# Editing a minibinder against BALH_2270

The target is UPF0457 protein BALH_2270 from Bacillus thuringiensis.

Target sequence: MLGIHVKKTKEELIISWQLAKITIPLRDVIEVTEDATYAGVEDTSAIRIGTAYGTTDRILIKTVKQNYVLFTTNKVSILNAINA

Starting binder sequence: MTAGERVVDNLIKAMKKAKVSREEIVLTLAQVYVLKYRAGVSKKKLRQFKRAAKKYLGKDAKRFEAVVEEWKKNPEKMYEYLPSDKLRPYLDQ

Predicted structure:
């Protein structure tokens, strides 16, 4: 599997993408928003997960330590996992 | 087969199926490497990835390395590269 997978435990949000695994304590998560902006990511310091095709949807995860942008075509599935 | 080798093998299979150009293979492998580097993937797994990519790329390995080093220094340049939409059916599975 080459896509992004997100799992939510009682205490953590776990983001997997091929060789990368990011574990974020849930209490560190500030905000999860959708961003359908085609041209870019406004926060240039954010860690980008996934492959940014021209029309790829974006999920922004803001945390106390680091912001992440997920480039995915599985936005609904990932948001459902986060909101479960 | 190591985790890094498996990911590169799968990426190359996908890119061949999508019939992207040799140039796109070089740039896409470089982009995926630097994204993983910035996401904190271990040095061991990054070495596995790079070694497998260079083995496949042969004479283009030197160009791949140059792109990787440039994009590590200048990630905004890497973000300007958009991989071909032809890859989407194979890479988001």

All structures and effects on binding described here are computed, and none has been tested by experiment.

## Val41Glu/Tyr79Glu

Val41Glu/Tyr79Glu greatly reduces predicted binding relative to the parent, the best design so far and here the starting binder. In the parent, binder Val41 rests against target Leu19 and Ala20, and binder Tyr79 against target Arg48. The mutant cannot be placed reliably, so its contacts are uncertain. Trading packing surface for negative charge may be costly at either position.

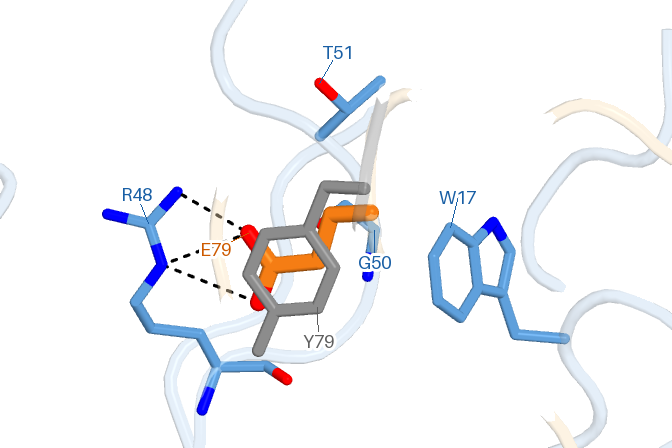
Tyr79Glu near target Trp17, Arg48 and Thr51, with the parent overlaid on the new pose, the old side chain gray, the new one orange and target residues blue. These views use one predicted model apiece and draw its polar contacts as dashes; the text goes by what most predictions agree on, which may be fewer bonds.

## Ala3Asp/Ser84Phe

Predicted affinity falls with Ala3Asp/Ser84Phe. Binder Ala3 only grazes target Leu19, as binder Ser84 does target Tyr53, yet the mutant has no dependable binding pose. A charge beside leucine or a bulky ring in the binder's loop could be responsible, but the contacts do not settle it.

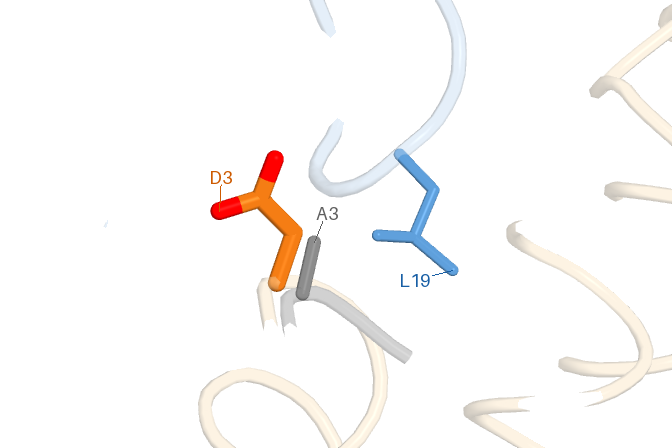
Ala3Asp beside target Leu19.

## Tyr79Arg

Tyr79Arg is predicted to be severely damaging. The binder's tyrosine, in helix 5, lies against target Arg48, and with arginine in its place the pose becomes uncertain. An aromatic ring offers a flat surface that suits a neighboring arginine, whereas another positive charge would probably repel it.

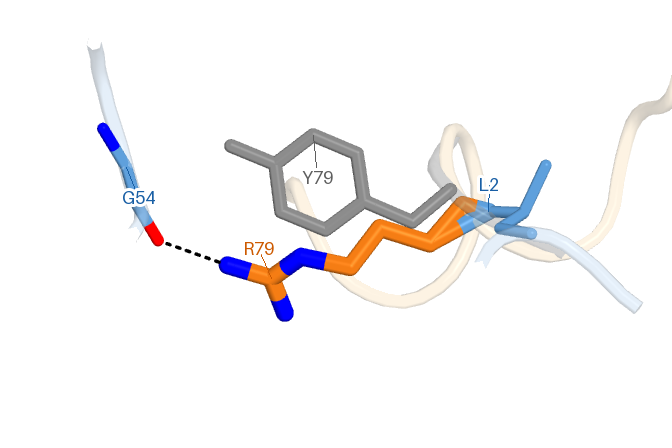
Tyr79Arg with target Leu2 and Gly54, the parent overlaid on the new pose.

## Arg38Trp/Val41Glu

Arg38Trp/Val41Glu is computed to be highly unfavorable. In the parent, binder Arg38 brushes target Thr44 and Ile47, while binder Val41 covers target Leu19 and Ala20. No reliable pose emerges for the mutant. Both mutants containing Val41Glu fare badly, suggesting that this nonpolar patch disfavors a carboxylate, although neither isolates that edit.

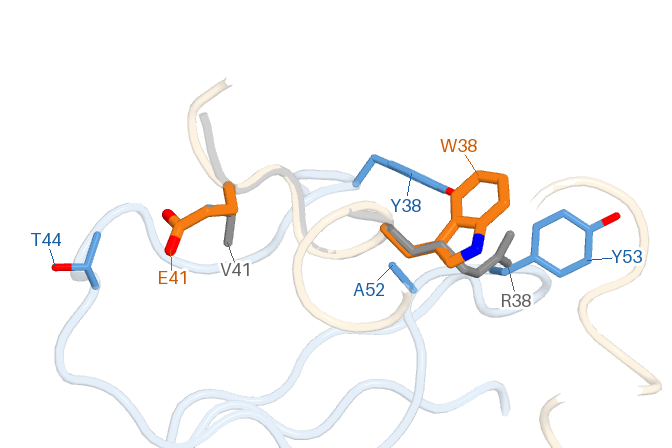
Arg38Trp/Val41Glu with target Tyr38, Thr44, Ala52 and Tyr53, the parent overlaid on the new pose.

## Gly4Phe

Predicted binding is essentially unchanged by Gly4Phe. The new ring in helix 1 leans on target Leu19, which glycine hardly reaches. Meanwhile, binder Lys36 gives up its packing against target Gln18 and Leu19 and shifts its hydrogen bonding to the nearby backbone. The gains and losses may cancel, and the parent is kept.

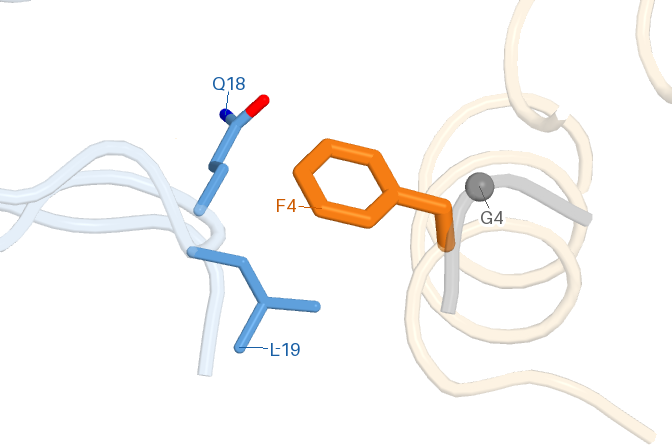
Gly4Phe beside target Gln18 and Leu19.

## Lys36Leu/Leu82His

Predicted affinity rises sharply with Lys36Leu/Leu82His. Binder Lys36, in helix 2, contacts target Gln18 and Leu19 and hydrogen-bonds to the glutamine. Leucine loses that bond but keeps the packing and extends it to target Trp17. At binder loop position 82, both residues only skim target Ala52 and Gly54.

Leucine plausibly suits the hydrophobic surface while avoiding the cost of stripping water from a charged lysine, but the edits are not tested separately. Both are carried forward in the new parent.

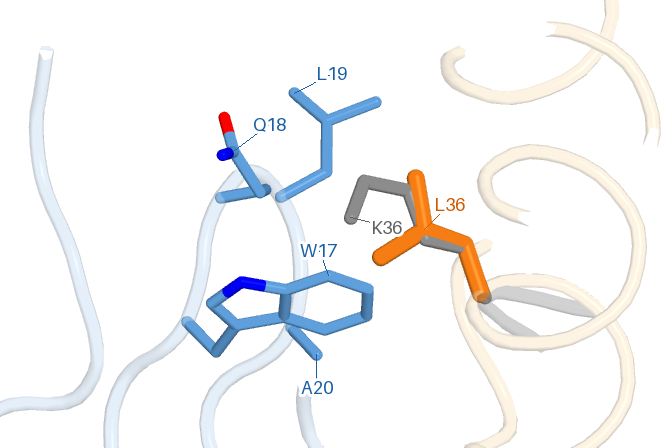
Lys36Leu with target Trp17, Gln18, Leu19 and Ala20.

## Leu91Phe

Leu91Phe is predicted to be tolerated, with no clear gain. The leucine in binder helix 6 sits against target Tyr53; phenylalanine also reaches target Leu2 and Thr51, and its backbone bonds to that of target Gly3. However, binder Asp85 and Arg88 lose their hydrogen bonds to target Gly54 and Thr55, possibly offsetting the broader packing. The edit is not retained.

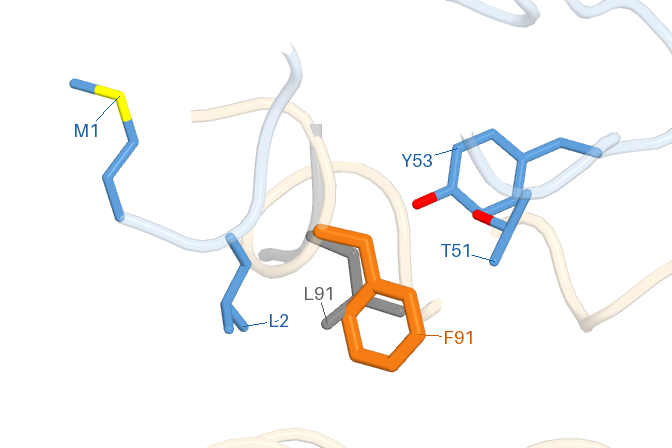
Leu91Phe among target Met1, Leu2, Thr51 and Tyr53.

## Glu80Lys/Leu91Phe

Glu80Lys/Leu91Phe leaves predicted binding about where it was. Binder position 80 makes no lasting contact with the target, whichever charge it carries. Binder Phe91 again reaches target Leu2 and Gly3, and binder Arg88 again loses its bond to target Thr55, suggesting a similar trade. The parent stays.

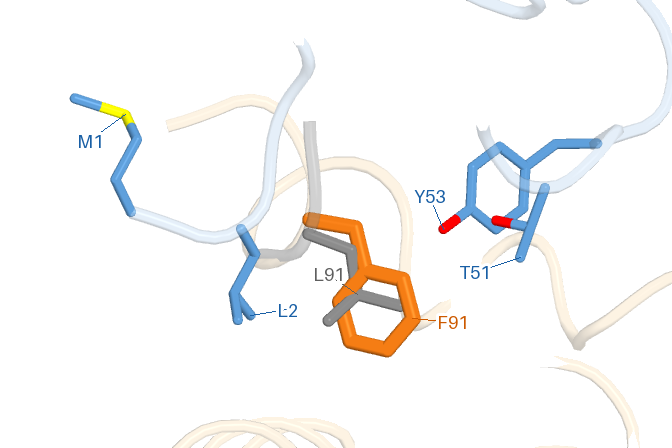
Leu91Phe in the double mutant, with target Met1, Leu2, Thr51 and Tyr53.

## Tyr90Val

Tyr90Val is computed to be neutral. The binder's tyrosine has no consistent partner on the target, and valine only brushes target Leu2, so the ring appears dispensable. Binder Leu35 and Asp85 gain contacts with target Thr51 and Thr55, respectively, without evident benefit, and the edit is not kept.

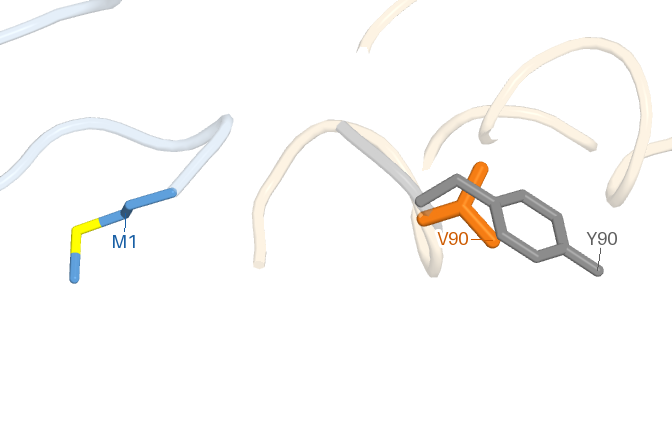
Tyr90Val near target Met1.

## Gly4Trp/Asp92Tyr

Gly4Trp/Asp92Tyr is expected to hurt binding badly. Binder Asp92 hydrogen-bonds to both the side chain and backbone of target Thr73; tyrosine exchanges these for a backbone bond to target Gly3. Binder Trp4 settles against target Gln18 and Leu19, while binder Val7, Leu36 and Val41 each lose packing there. Either the missing aspartate or crowding by tryptophan could explain the drop.

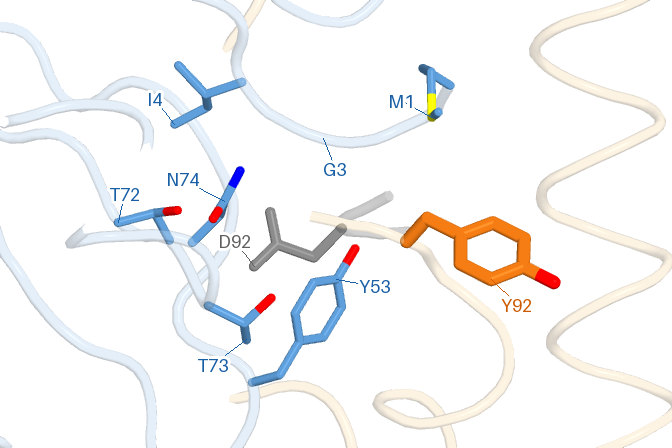
Asp92Tyr with target Met1, Gly3, Tyr53, Thr73 and Asn74.

## Leu35Gln

Predicted binding is slightly improved by Leu35Gln. Glutamine preserves leucine's contact from helix 2 to target Trp17 and adds hydrogen bonds to the backbone of target Arg48 and Gly50. Its methylene groups can lie against a ring while its amide satisfies backbone polar groups, which seems to suit this mixed surface.

Elsewhere, binder Tyr79 gains a bond to the backbone of target Thr44, while binder Asp85 loses its bond to target Gly54. This mutant becomes the parent.

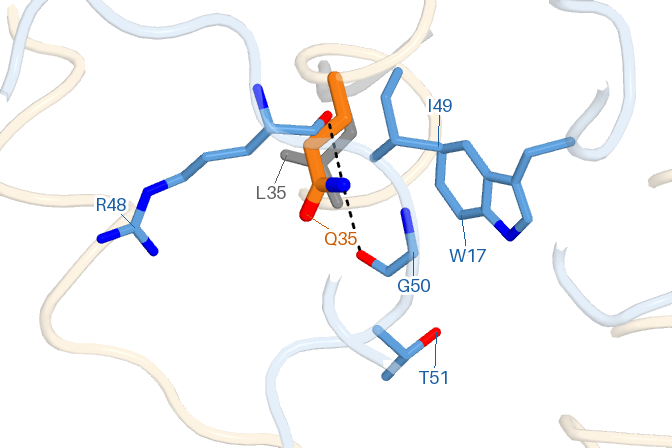
Leu35Gln with target Trp17, Arg48, Ile49, Gly50 and Thr51.

## Gln31His/Pro83Lys

Gln31His/Pro83Lys is computed to be unfavorable. Binder position 31, previously without a stable contact, now hydrogen-bonds to target Arg48. Binder Pro83 rests on target Thr51 and Tyr53, but its replacement meets target Thr44 instead. The binder shifts, and its Gln35 loses both the packing on target Trp17 and the backbone bonds. The new contacts apparently fail to repay those losses.

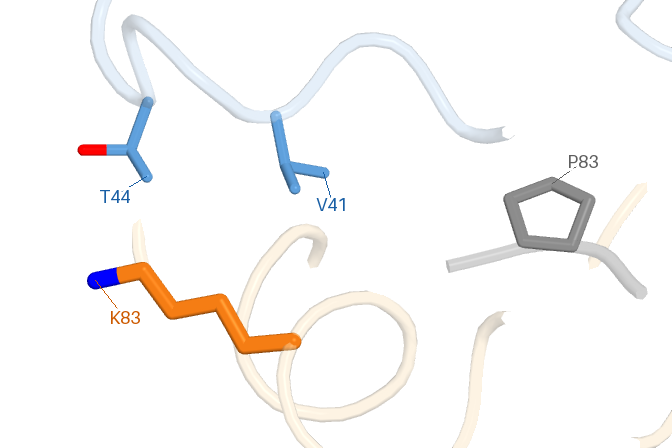
Pro83Lys near target Val41 and Thr44, the parent overlaid on the new pose.

## Leu11Trp/Pro83Asp

With Leu11Trp/Pro83Asp, predicted affinity falls slightly. Binder Leu11 scarcely reaches target Gln18, whereas tryptophan hydrogen-bonds to it and also contacts target Leu2 and Thr51. Binder Asp83 keeps target Tyr53 and bonds to the backbone of target Gly54, but loses proline's contact with target Thr51. Binder Gln35 and Tyr79 also lose bonds to the target backbone. A useful edit could be masked here by a harmful partner.

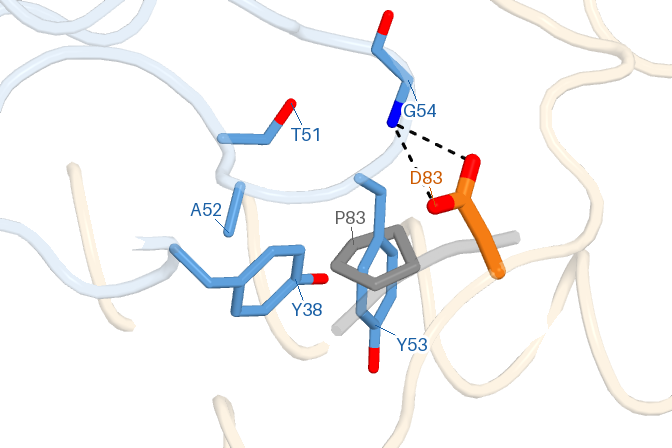
Pro83Asp with target Tyr38, Thr51, Ala52, Tyr53 and Gly54.

## Pro83Ile

Pro83Ile reduces predicted binding. Isoleucine retains the packing against target Thr51 and Tyr53, and its backbone bonds to that of target Ala52, while binder His82 loses its own bond to that residue. So even an exchange does not readily explain the result. Proline restricts backbone motion, and its value may lie in holding this binder loop in shape.

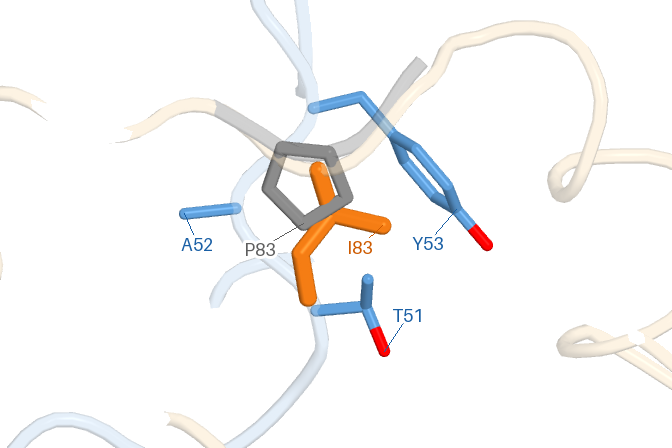
Pro83Ile beside target Thr51, Ala52 and Tyr53.

## Tyr81Trp/Leu87Tyr

A large loss of predicted affinity follows Tyr81Trp/Leu87Tyr. Neither original binder residue engages the target much. The new Tyr87 presses against target Tyr53 and the new Trp81 grazes it, but the binder moves, and its Gln35 loses contacts with target Trp17 and Gly50. Extra bulk at the edge may push the binder out of a better arrangement.

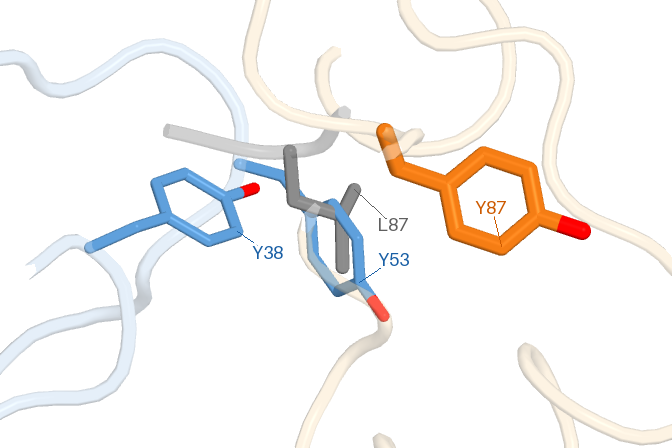
Leu87Tyr near target Tyr38 and Tyr53, the parent overlaid on the new pose.

## Tyr90Val/Gln93Thr

Tyr90Val/Gln93Thr is expected neither to help nor to hurt. Binder position 90 remains at the fringe of target Leu2. At the binder's C terminus, threonine keeps glutamine's main-chain hydrogen bonds with target Leu2 and Gly3. Such bonds require no particular side chain, which probably explains the tolerance. Neither edit is carried forward.

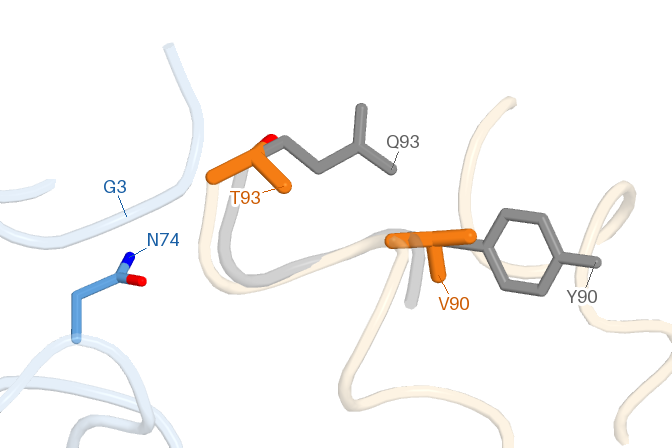
Tyr90Val/Gln93Thr with target Gly3 and Asn74.

## Leu11Tyr/Arg88Lys

Leu11Tyr/Arg88Lys is predicted to be advantageous. Where leucine in helix 1 hardly meets the target, tyrosine lies against target Leu2 and Gln18 and hydrogen-bonds to target Trp17 and Thr51. Binder Lys88 keeps arginine's packing on target Tyr53 and Thr73 but lacks its bond to target Thr55. Binder Asp85 also regains its bond to target Gly54.

A ring that fills space and presents a hydroxyl to polar partners is a plausible source of the gain, though neither edit is isolated. Both enter the parent.

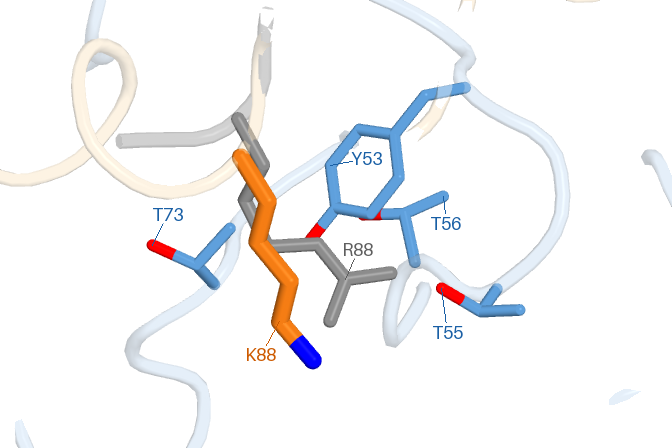
Arg88Lys with target Tyr53, Thr55, Thr56 and Thr73.

## Lys88Phe

Predicted affinity holds steady with Lys88Phe. Phenylalanine still covers target Tyr53 and Thr73, adds target Thr55, and bonds through its backbone to that tyrosine. Binder His82, however, loses contacts along target Ala52 to Gly54. Binder position 88 seems to need packing surface more than positive charge. The parent keeps lysine.

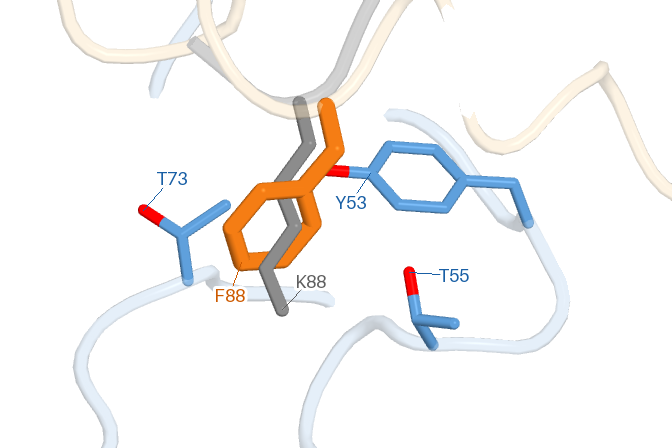
Lys88Phe beside target Tyr53, Thr55 and Thr73.

## Arg38Leu

Arg38Leu is computed to be slightly unfavorable. In this parent, binder Arg38 reaches from helix 2 to hydrogen-bond with the backbone of target Thr44. Leucine's side chain has no donor and merely brushes target Ile47, and binder His82 loses its bond to target Ala52. These lost bonds may outweigh the packing gained elsewhere, and arginine stays.

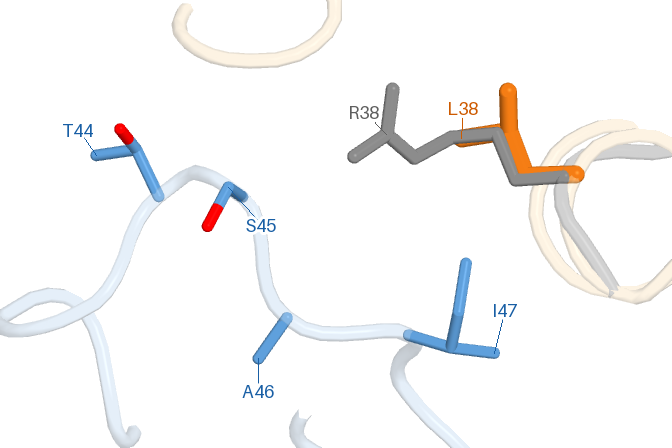
Arg38Leu with target Thr44, Ser45, Ala46 and Ile47.

## Leu11Tyr/Leu35Gln/Lys36Leu/Leu82His/Arg88Lys

The best design overall carries Leu11Tyr/Leu35Gln/Lys36Leu/Leu82His/Arg88Lys. Its predicted binding is greatly improved over the start, and its interface is modeled with confidence.

Final binder sequence: MTAGERVVDNYIKAMKKAKVSREEIVLTLAQVYVQLYRAGVSKKKLRQFKRAAKKYLGKDAKRFEAVVEEWKKNPEKMYEYHPSDKLKPYLDQ

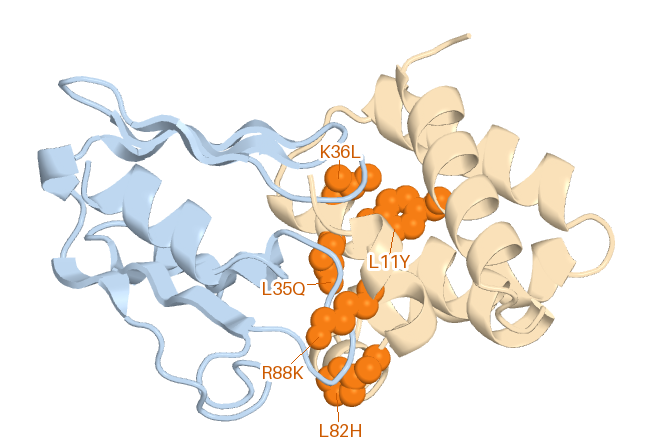
The whole final complex, with the target pale blue, the binder pale orange and side chains that differ from the start as orange spheres.

## What this target wants from a binder

The predictions favor nonpolar side chains against the target stretch from Trp17 to Ala20, supplied by binder Val7, Val32, Leu36 and Val41. Between target Trp17 and the segment from Arg48 to Thr51, they favor residues that both pack and hydrogen-bond, as binder Gln35 and Tyr11 do. Of the retained edits, only Leu35Gln is tested alone; the others are supported as pairs.

Around target Thr44 and Arg48, the favored binder residues are a hydrogen-bond donor at 38 and tyrosine at 79. Target Tyr53 is surrounded by binder His82, Pro83, Lys88 and Leu91, with proline preferred at 83 and phenylalanine tolerated at 88 or 91. Binder Asp85 and Asp92 add hydrogen bonds to target Gly54, Thr55 and Thr73. Binder positions 80, 90 and 93 accept the replacements tried.

The predictions argue against arginine at binder position 79 and against replacing Pro83. More tentatively, since the evidence comes from paired edits, they disfavor acidic residues facing target Leu19, the loss of binder Asp92, and added bulk at binder positions 81, 84 and 87. They favor new contacts that leave the binder's pose and its Gln35 hydrogen bonds intact.